# Substitutions in a minibinder against a four-helix bundle protein

The target was a four-helix bundle protein from an unclassified Gemmatimonadota bacterium, possibly one domain of it: MAVVRQLASLEAWKCANALARSAYRLTLRKPLSGHFGLSDQIRRAAVSVPANMVEGYALGTTLQFIRCLRVAFGSAAELHCQLEIARDLDLLGDGGGEAELKLAERVIRLLVGLLRKLGARTPHTPFPFPHSPFPIRRRSQESPS

The starting design was an 87-residue minibinder: SARRTVRALAEAIALITGGDDDDEDERDDNLMFKALILIERLKQLRRRGRVDDDESQDYIDEIESLADSIKNPEARDVVESLLERIR

Backbone model:
């Protein structure tokens, strides 16, 4: 249990940390830097991923780690959505955001894998998993409301 | 008590992030990001009503200490600009 948590957390932590730094730096560049609302949301979600992982790691129980990992997952999914919005609005510059979107997907996969290894029920991802039982033609499960 | 909690969180972040302290750019980037995590945590606690003025000041003091240690002025300005909005 502890060995699995440490190993998976190290890789998931490294990716979450890299994602948070890279996504945060995107918000400092024009034109996104001038869009206060979206920039603030991206900054908040980006930092919340590693912040919740650190908190969960420090609290020392598996149940609290699972709780914090779920919050980190929610933040990573939110960040992924917000980066897609920023890209679709052409706010990230030429070629901007592709690395961050791929890294966000990887962080989400690592968090799902870690939650699964800890015996927690895994949440739905905002994108197709490579081994997903759902058809590839499925798009986001976003509700119309 | 809050001062000890903030420093314990900062130390946990530093331990997990690691990095090469001999690389000035990497050191400053790590200090900046530690400060950003603390800023976001303070904002979160305030949103939930889970921090009083004395505890807020302990966070601000630690963030200011981190900013003072950043040698790169661009990185320090990022932290100081965000800190000014939460004072």
């Amino acid at each position: 249990m502890a060995v699995v948590r440490q190993l998976a957390s190290l890789e998931a932590w490294k990716c979450a940390n890299a994602l948070a730094r890279s996504a945060y730096r995107l918000t400092l560049r024009k034109p996104l830097s001038g869009h206060f609302g979206l920039s603030d949301q991206i900054r908040r979600a980006a930092v919340s991923v590693p912040a919740n992982m650190v908190e969960g790691y420090a609290l020392g129980t598996t149940l609290q780690f699972i709780r914090c990992l779920r919050v980190a997952f929610g933040s990573a999914a939110e960040l992924h959505c917000q980066l897609e919005i920023a890209r679709d609005l052409d706010l990230l510059g030429d070629g901007g955001g592709e690395a961050e979107l791929k890294l966000a997907e990887r962080v989400i996969r690592l968090l799902v894998g870690l939650l699964r290894k800890l015996g927690a029920r895994t949440p739905h991802t905002p994108f197709p998993f490579p081994h997903s039982p759902f058809p590839i033609r499925r798009r986001s499960q976003e509700s119309p409301s | 008590s809050a001062r000890r909690t903030v420093r314990a969180l900062a130390e946990a972040i530093a331990l997990i992030t690691g990095g090469d302290d001999d690389d000035e750019d990497e050191r400053d980037d790590n200090l900046m990001f530690k400060a950003l995590i603390l800023i976001e945590r303070l904002k979160q606690l305030r949103r939930r009503g889970r921090v009083d003025d004395d505890e807020s000041q302990d966070y601000i003091d630690e963030i200011e200490s981190l900013a003072d240690s950043i040698k790169n002025p661009e990185a320090r300005d990022v932290v100081e600009s965000l800190l000014e909005r939460i004072r």

The site lay on the target's helices. Binder helix 1 rested against target Trp13 and Val54. Binder helix 2 crossed a hydrophobic patch including target Tyr24, Val47 and Ala51, bordered by charged residues such as Arg21, Arg25, Arg44 and Glu55.

All structures and outcomes here were predicted by a model, and none was checked by experiment. Each variant was built from, and compared with, the best design so far, called the incumbent. Substitutions always refer to the binder.

## Ile37Gln

With Ile37Gln, the modelled interface deteriorated. The isoleucine had sat against target Val47 and Ala51, whereas the variant could not be placed reliably on the target. An amide has little to hydrogen-bond with on those side chains, so burying it was probably costly.

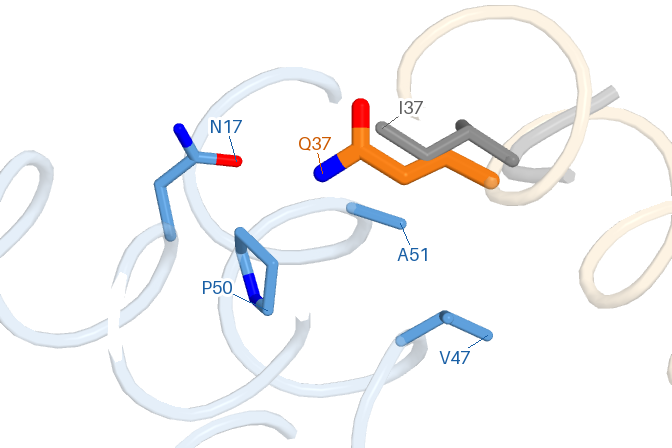
Ile37Gln near target Val47, Pro50 and Ala51, with the old side chain gray, the new one orange and target residues blue. The close-ups each come from a single predicted structure, whose polar contacts are dashed; the description keeps to bonds found in a majority of the models.

## Asp29Tyr

Asp29Tyr was expected to give a weaker binder. The aspartate had formed salt bridges with target Arg21 and Arg25, which a neutral ring cannot replace. That loss may explain why no dependable binding arrangement emerged.

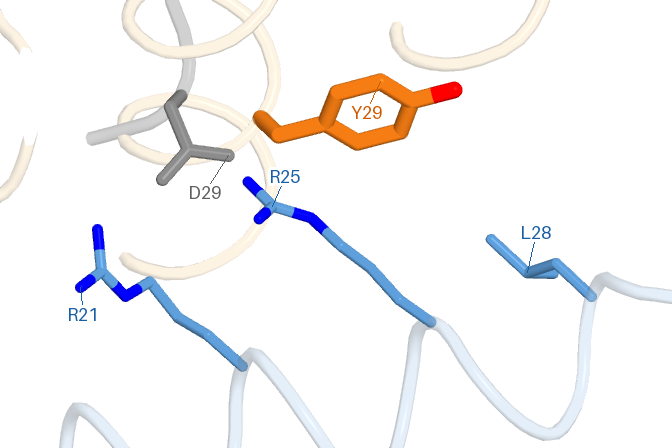
Asp29Tyr beside target Arg21, Arg25 and Leu28.

## Asp29Ile

Asp29Ile also made the modelled interface deteriorate, leaving the binder's position uncertain. Aromatic and aliphatic replacements had now fared alike, suggesting that the negative charge facing the target's arginines mattered. The starting design remained the incumbent.

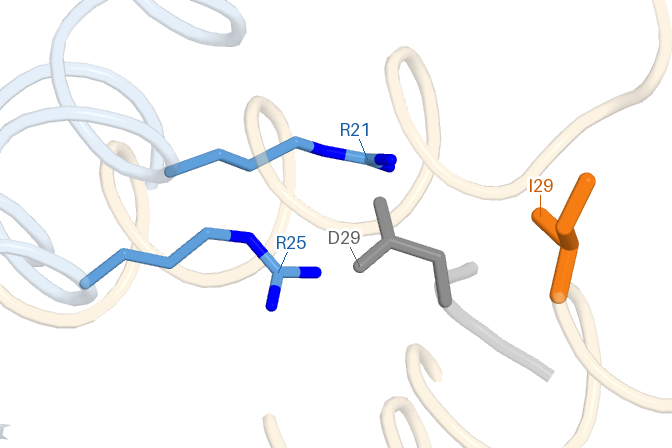
Asp29Ile, laid onto the earlier design's pose, with target Arg21 and Arg25.

## Leu82Val and Arg85Thr

Leu82Val with Arg85Thr left the modelled interface essentially unchanged, and the pair was not kept. Both lay on binder helix 4. Leucine and valine alike only grazed target Tyr24, and neither residue at position 85 made lasting contact, so there was apparently little to lose.

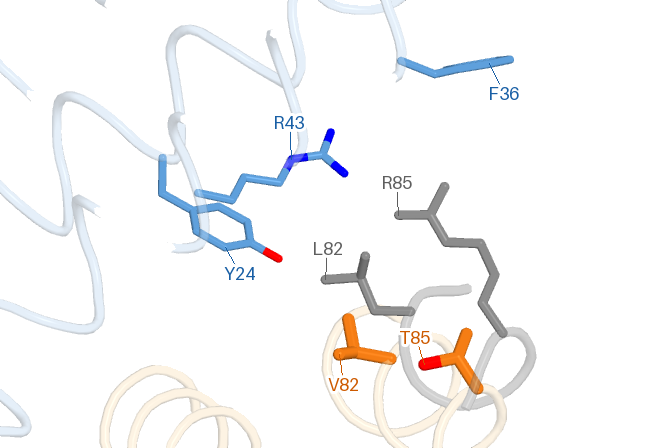
Leu82Val and Arg85Thr with target Tyr24, Phe36 and Arg43.

## Glu40Leu and Leu82Phe

The variant combining Glu40Leu and Leu82Phe was expected to be a weaker binder. Binder Glu40 had lain against target Arg44 and Val47, and the new complex was too uncertain to interpret. Losing a polar group near the arginine could have hurt, as could the extra bulk at position 82.

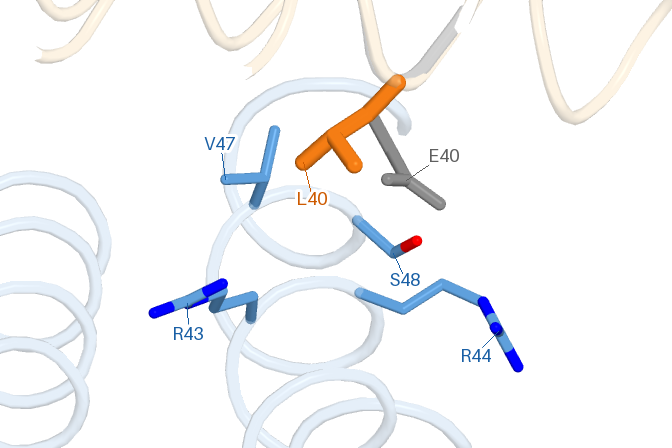
Glu40Leu, overlaid on the earlier design's pose, with target Arg43, Arg44, Val47 and Ser48.

## Leu36Ile, Lys43Arg and Val78Arg

With Leu36Ile, Lys43Arg and Val78Arg, the modelled interface improved, and this variant became the incumbent. Binder Ile36 kept the leucine's contact with target Tyr24 and added target Val47. At position 78, valine had only brushed target Leu28, but the longer arginine lay against both Leu28 and Tyr24. Elsewhere, binder Gln44 gained a hydrogen bond to target Ser48, while binder Phe33 lost touch with target Ala20.

Binder Arg43 looked less favorable, giving up the lysine's salt bridge to target Asp40 and approaching the like-charged target Arg44. Better packing may have outweighed this, although no single substitution could be credited.

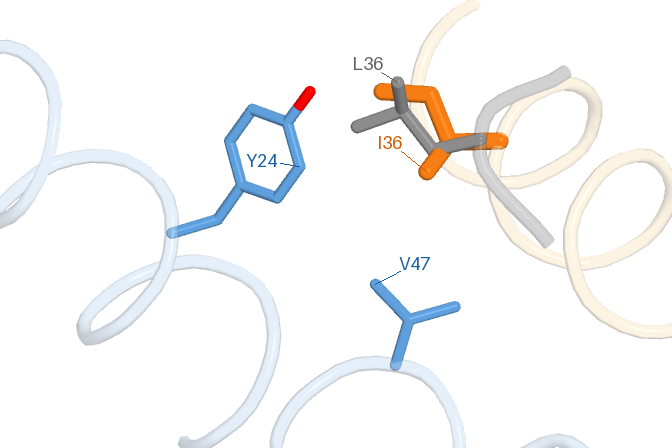
Leu36Ile with target Tyr24 and Val47.

## Ile16Phe, Phe33Met and Arg41Phe

The modelled interface deteriorated when Ile16Phe, Phe33Met and Arg41Phe were combined, and no trustworthy complex was obtained. Binder Ile16 had touched target Trp13, binder Phe33 had covered target Arg21 and Tyr24, and binder Arg41 had paired with target Glu55. Removing the ring at 33 or the charge at 41 was a plausible cause, but the three effects could not be separated.

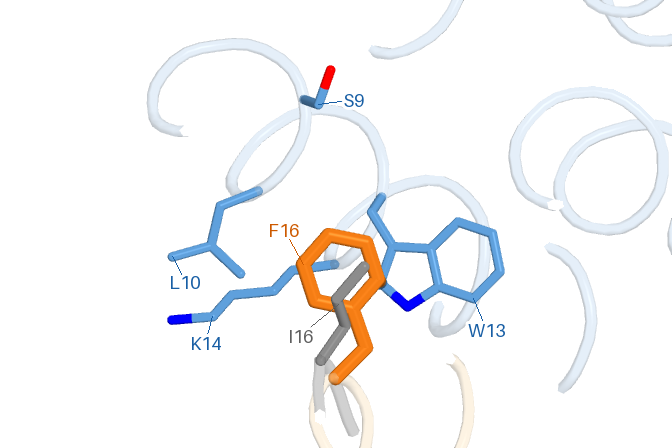
Ile16Phe near target Leu10, Trp13 and Lys14.

## Asp29Glu and Glu40Gln

Asp29Glu with Glu40Gln was expected to give a much weaker binder. The old residues had supplied salt bridges to target Arg21 and Arg25 and a contact with target Val47, respectively. The variant had no reliable placement, and the contacts did not explain so large a loss from such conservative substitutions.

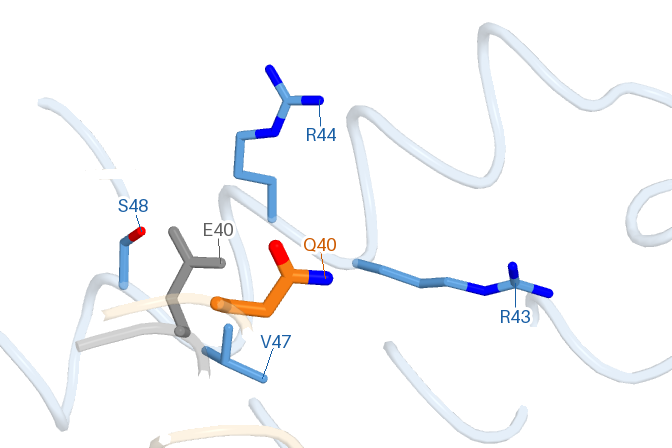
Glu40Gln with target Arg43, Arg44, Val47 and Ser48.

## Arg4Met and Phe33Gln

Arg4Met and Phe33Gln together made the modelled interface deteriorate sharply, leaving the binding mode unresolved. Binder Arg4, in a loop, had made no persistent contact, whereas binder Phe33 had offered a broad face to target Arg21 and Tyr24. Losing the ring was therefore the likelier cause, though it was not tested alone.

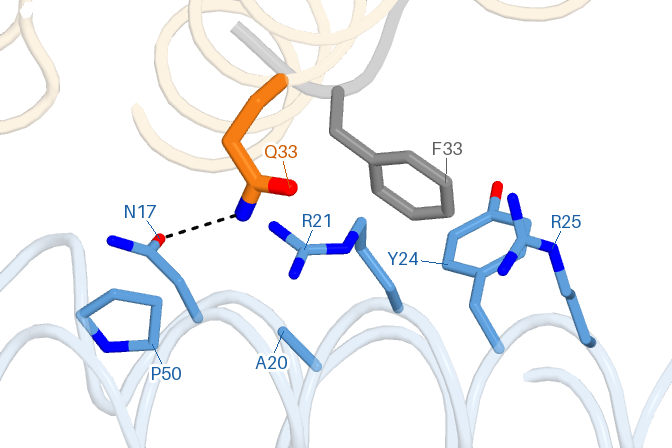
Phe33Gln among target Ala20, Arg21, Tyr24 and Pro50.

## Arg4Ile, Asp29Glu and Arg78Gln

Arg4Ile, Asp29Glu and Arg78Gln produced what was expected to be a stronger binder, and it became the incumbent. Unlike the arginine, binder Ile4 settled against target Glu55 and Leu59, plausibly extending the buried surface. Binder Glu29 retained the salt bridge to target Arg25 but not Arg21, and binder Gln78 merely skimmed target Leu28.

Binder Ile16 also reached target Val54, and binder Arg43 paired with target Asp40, while binder Ile37 and Arg41 lost some packing. Asp29Glu had now appeared on both sides of a comparison, so its effect could not be read apart from its companions.

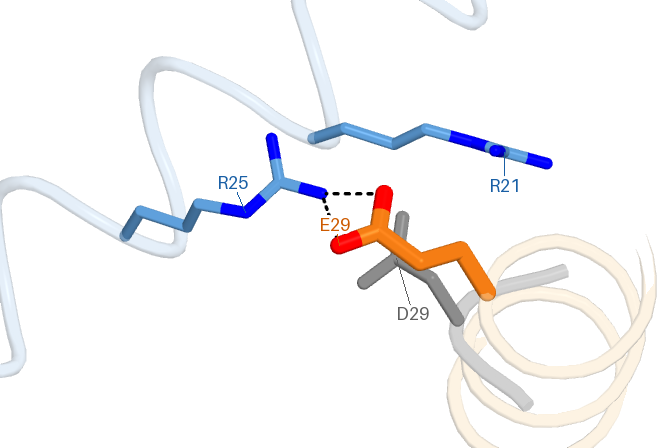
Asp29Glu facing target Arg21 and Arg25.

## Gln78Arg

Reversing one substitution with Gln78Arg made no appreciable difference to the modelled interface. Arginine restored fuller contact with target Leu28, without evident benefit, so glutamine stayed. This suggested that the preceding gain had come from position 4, position 29 or both.

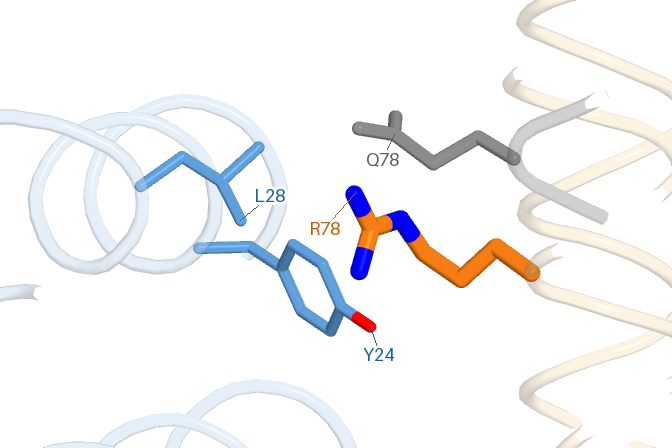
Gln78Arg near target Tyr24 and Leu28.

## Ile13Asp, Glu29Lys and Arg43Ile

A much weaker binder was expected from Ile13Asp, Glu29Lys and Arg43Ile. The model found no convincing arrangement, and each substitution was a possible cause. Aspartate put a charge where isoleucine had met target Trp13 and Val54, lysine replaced the acid paired with target Arg25, and position 43 could no longer form a salt bridge with target Asp40.

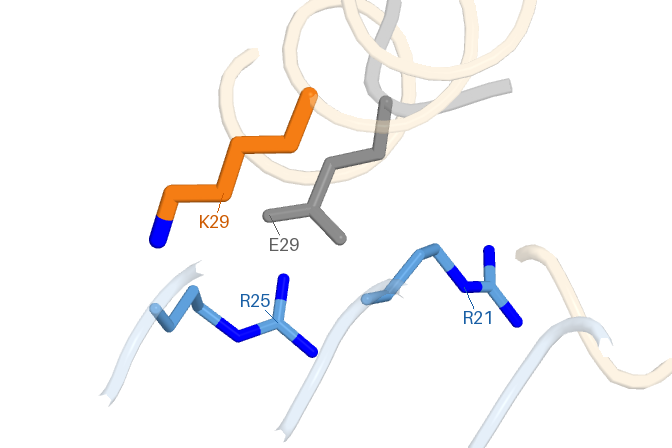
Glu29Lys with target Arg21 and Arg25.

## Ile16Phe and Glu40Arg

The modelled interface improved with Ile16Phe and Glu40Arg, and both were carried forward. Like the isoleucine, binder Phe16 contacted target Trp13 and Tyr57, natural partners for an aromatic ring. It exchanged target Val54 for Ala8 and added a backbone hydrogen bond with Trp13. Phenylalanine here was thus compatible with a gain, despite its earlier showing.

Binder Arg40 left the glutamate's partners, target Arg44 and Val47, to lie along target Ser48 and Ala51, hydrogen-bonding to Ser48 and forming a salt bridge with target Glu55. Binder Glu29 regained target Arg21 and binder Leu15 met target Tyr57, while binder Ile37 lost target Val47 and binder Arg43 lost its salt bridge. Either substitution might have driven the improvement.

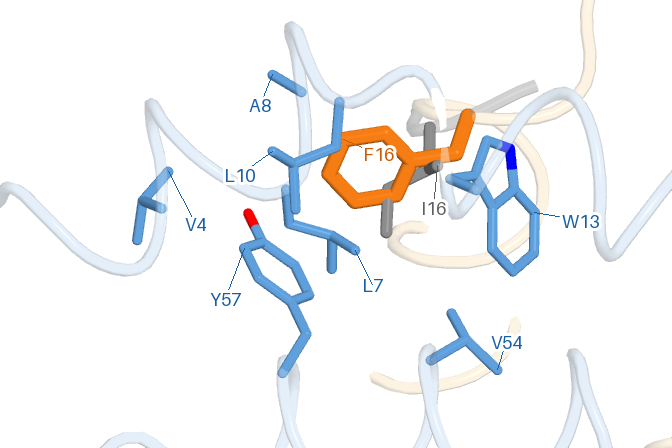
Ile16Phe surrounded by target Ala8, Leu10, Trp13, Val54 and Tyr57.

## Ile4Gln, Leu9Thr and Thr17Arg

Under Ile4Gln, Leu9Thr and Thr17Arg, the modelled interface deteriorated greatly. Binder Ile4 had rested on target Glu55, Ala58 and Leu59, but glutamine made no stable contact. Binder Leu9 had lain against target Glu55, whereas threonine only grazed target Val54 and Ala58. Arginine at 17 lost even the threonine's faint contacts with target Trp13 and Arg21.

Binder Phe16 also lost target Tyr57 and its hydrogen bond with target Trp13. Making all three positions more polar had probably loosened this end of the interface.

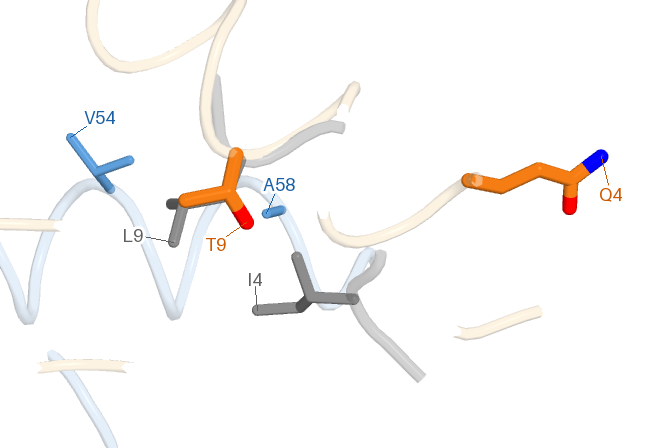
Ile4Gln and Leu9Thr near target Val54 and Ala58, with the old binder laid onto the new pose.

## Arg40His

Arg40His alone was expected to yield a stronger binder, and it became the incumbent. Histidine gave up the arginine's hydrogen bond to target Ser48 and salt bridge to target Glu55, nestling instead against target Val47 and Ser48. Binder Thr17 closed on target Trp13, although binder Leu15 and Phe16 shed some contacts.

The lost polar interactions were evidently dispensable. A compact ring may have fitted better than a long, flexible chain, though the contacts alone did not establish why.

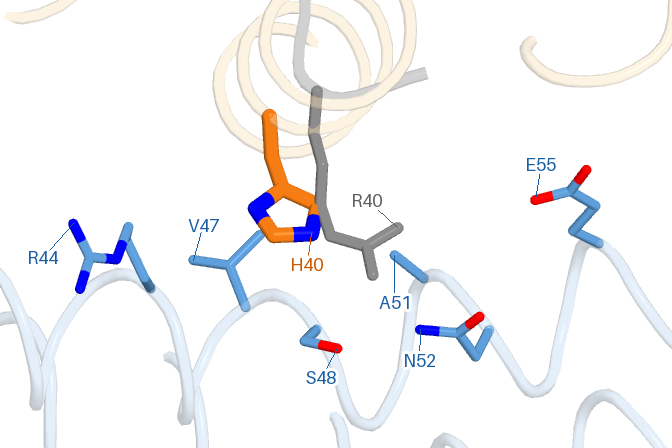
Arg40His with target Val47, Ser48, Ala51 and Glu55.

## Thr17Gln, Asp20Glu and His40Gln

The modelled interface held about level with Thr17Gln, Asp20Glu and His40Gln, so the incumbent stood. Binder Gln17 preserved the contact with target Trp13, and loop position 20 remained disengaged. Binder Gln40 kept target Val47 and traded target Ser48 for Arg44, hydrogen-bonding to its backbone. Glutamine at 40 thus seemed acceptable in this setting, unlike in its earlier combination.

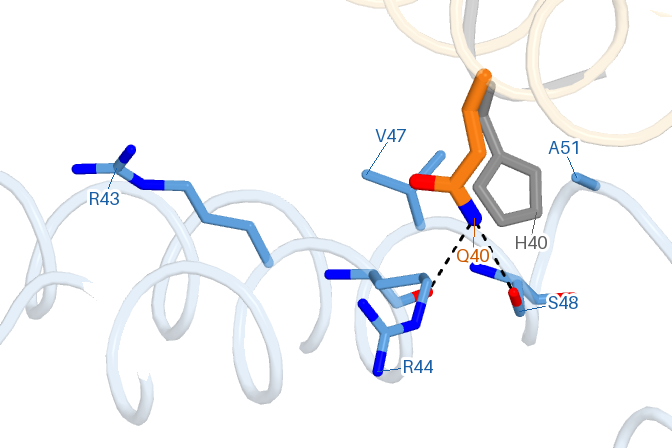
His40Gln with target Arg44, Val47 and Ser48.

## The final design

The best design overall was the Arg40His variant: SARITVRALAEAIALFTGGDDDDEDERDENLMFKAIILIHRLRQLRRRGRVDDDESQDYIDEIESLADSIKNPEARDQVESLLERIR

Relative to the start, it carried Arg4Ile, Ile16Phe, Asp29Glu, Leu36Ile, Glu40His, Lys43Arg and Val78Gln. Its interface was predicted with confidence, and it was expected to be a much stronger binder.

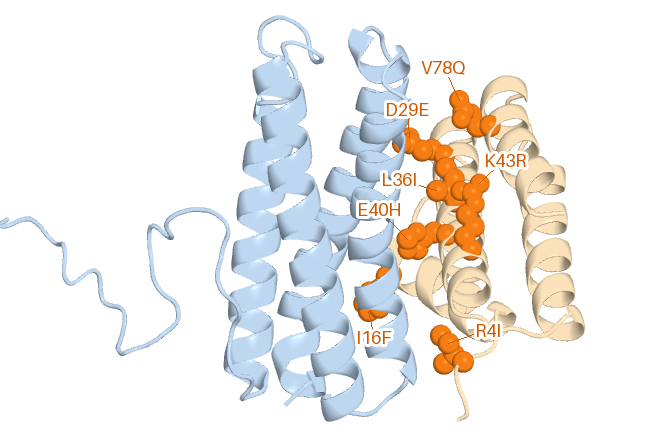
The final complex, with the target pale blue, the binder pale orange and side chains differing from the start as orange spheres.

## What the predictions favor

The predictions favored a hydrophobic center on binder helix 2: Ile36 and Ile37 over target Tyr24, Val47 and Ala51, and an aromatic Phe33 against target Arg21 and Tyr24. A second nonpolar group, binder Ile4, Leu9, Ile13 and Phe16, covered the surface from target Trp13 to Val54, Tyr57 and Leu59. Most of these preferences were inferred from combined substitutions.

Around this core, the favored designs kept an acid at binder position 29 facing target Arg25 and Arg21, binder Asn30 hydrogen-bonded to target Arg21, and binder Arg41 paired with target Glu55. At binder position 40, beside target Val47 and Ser48, histidine was preferred to arginine, and glutamine appeared comparable in one combination. The helix 4 positions seemed to matter less.

The clearest things to avoid, according to the predictions, were a polar side chain such as glutamine at binder position 37 and loss of the acid at 29. Variants that removed the ring at 33 or made positions 4, 9 or 13 polar were also disfavored, though always alongside other substitutions.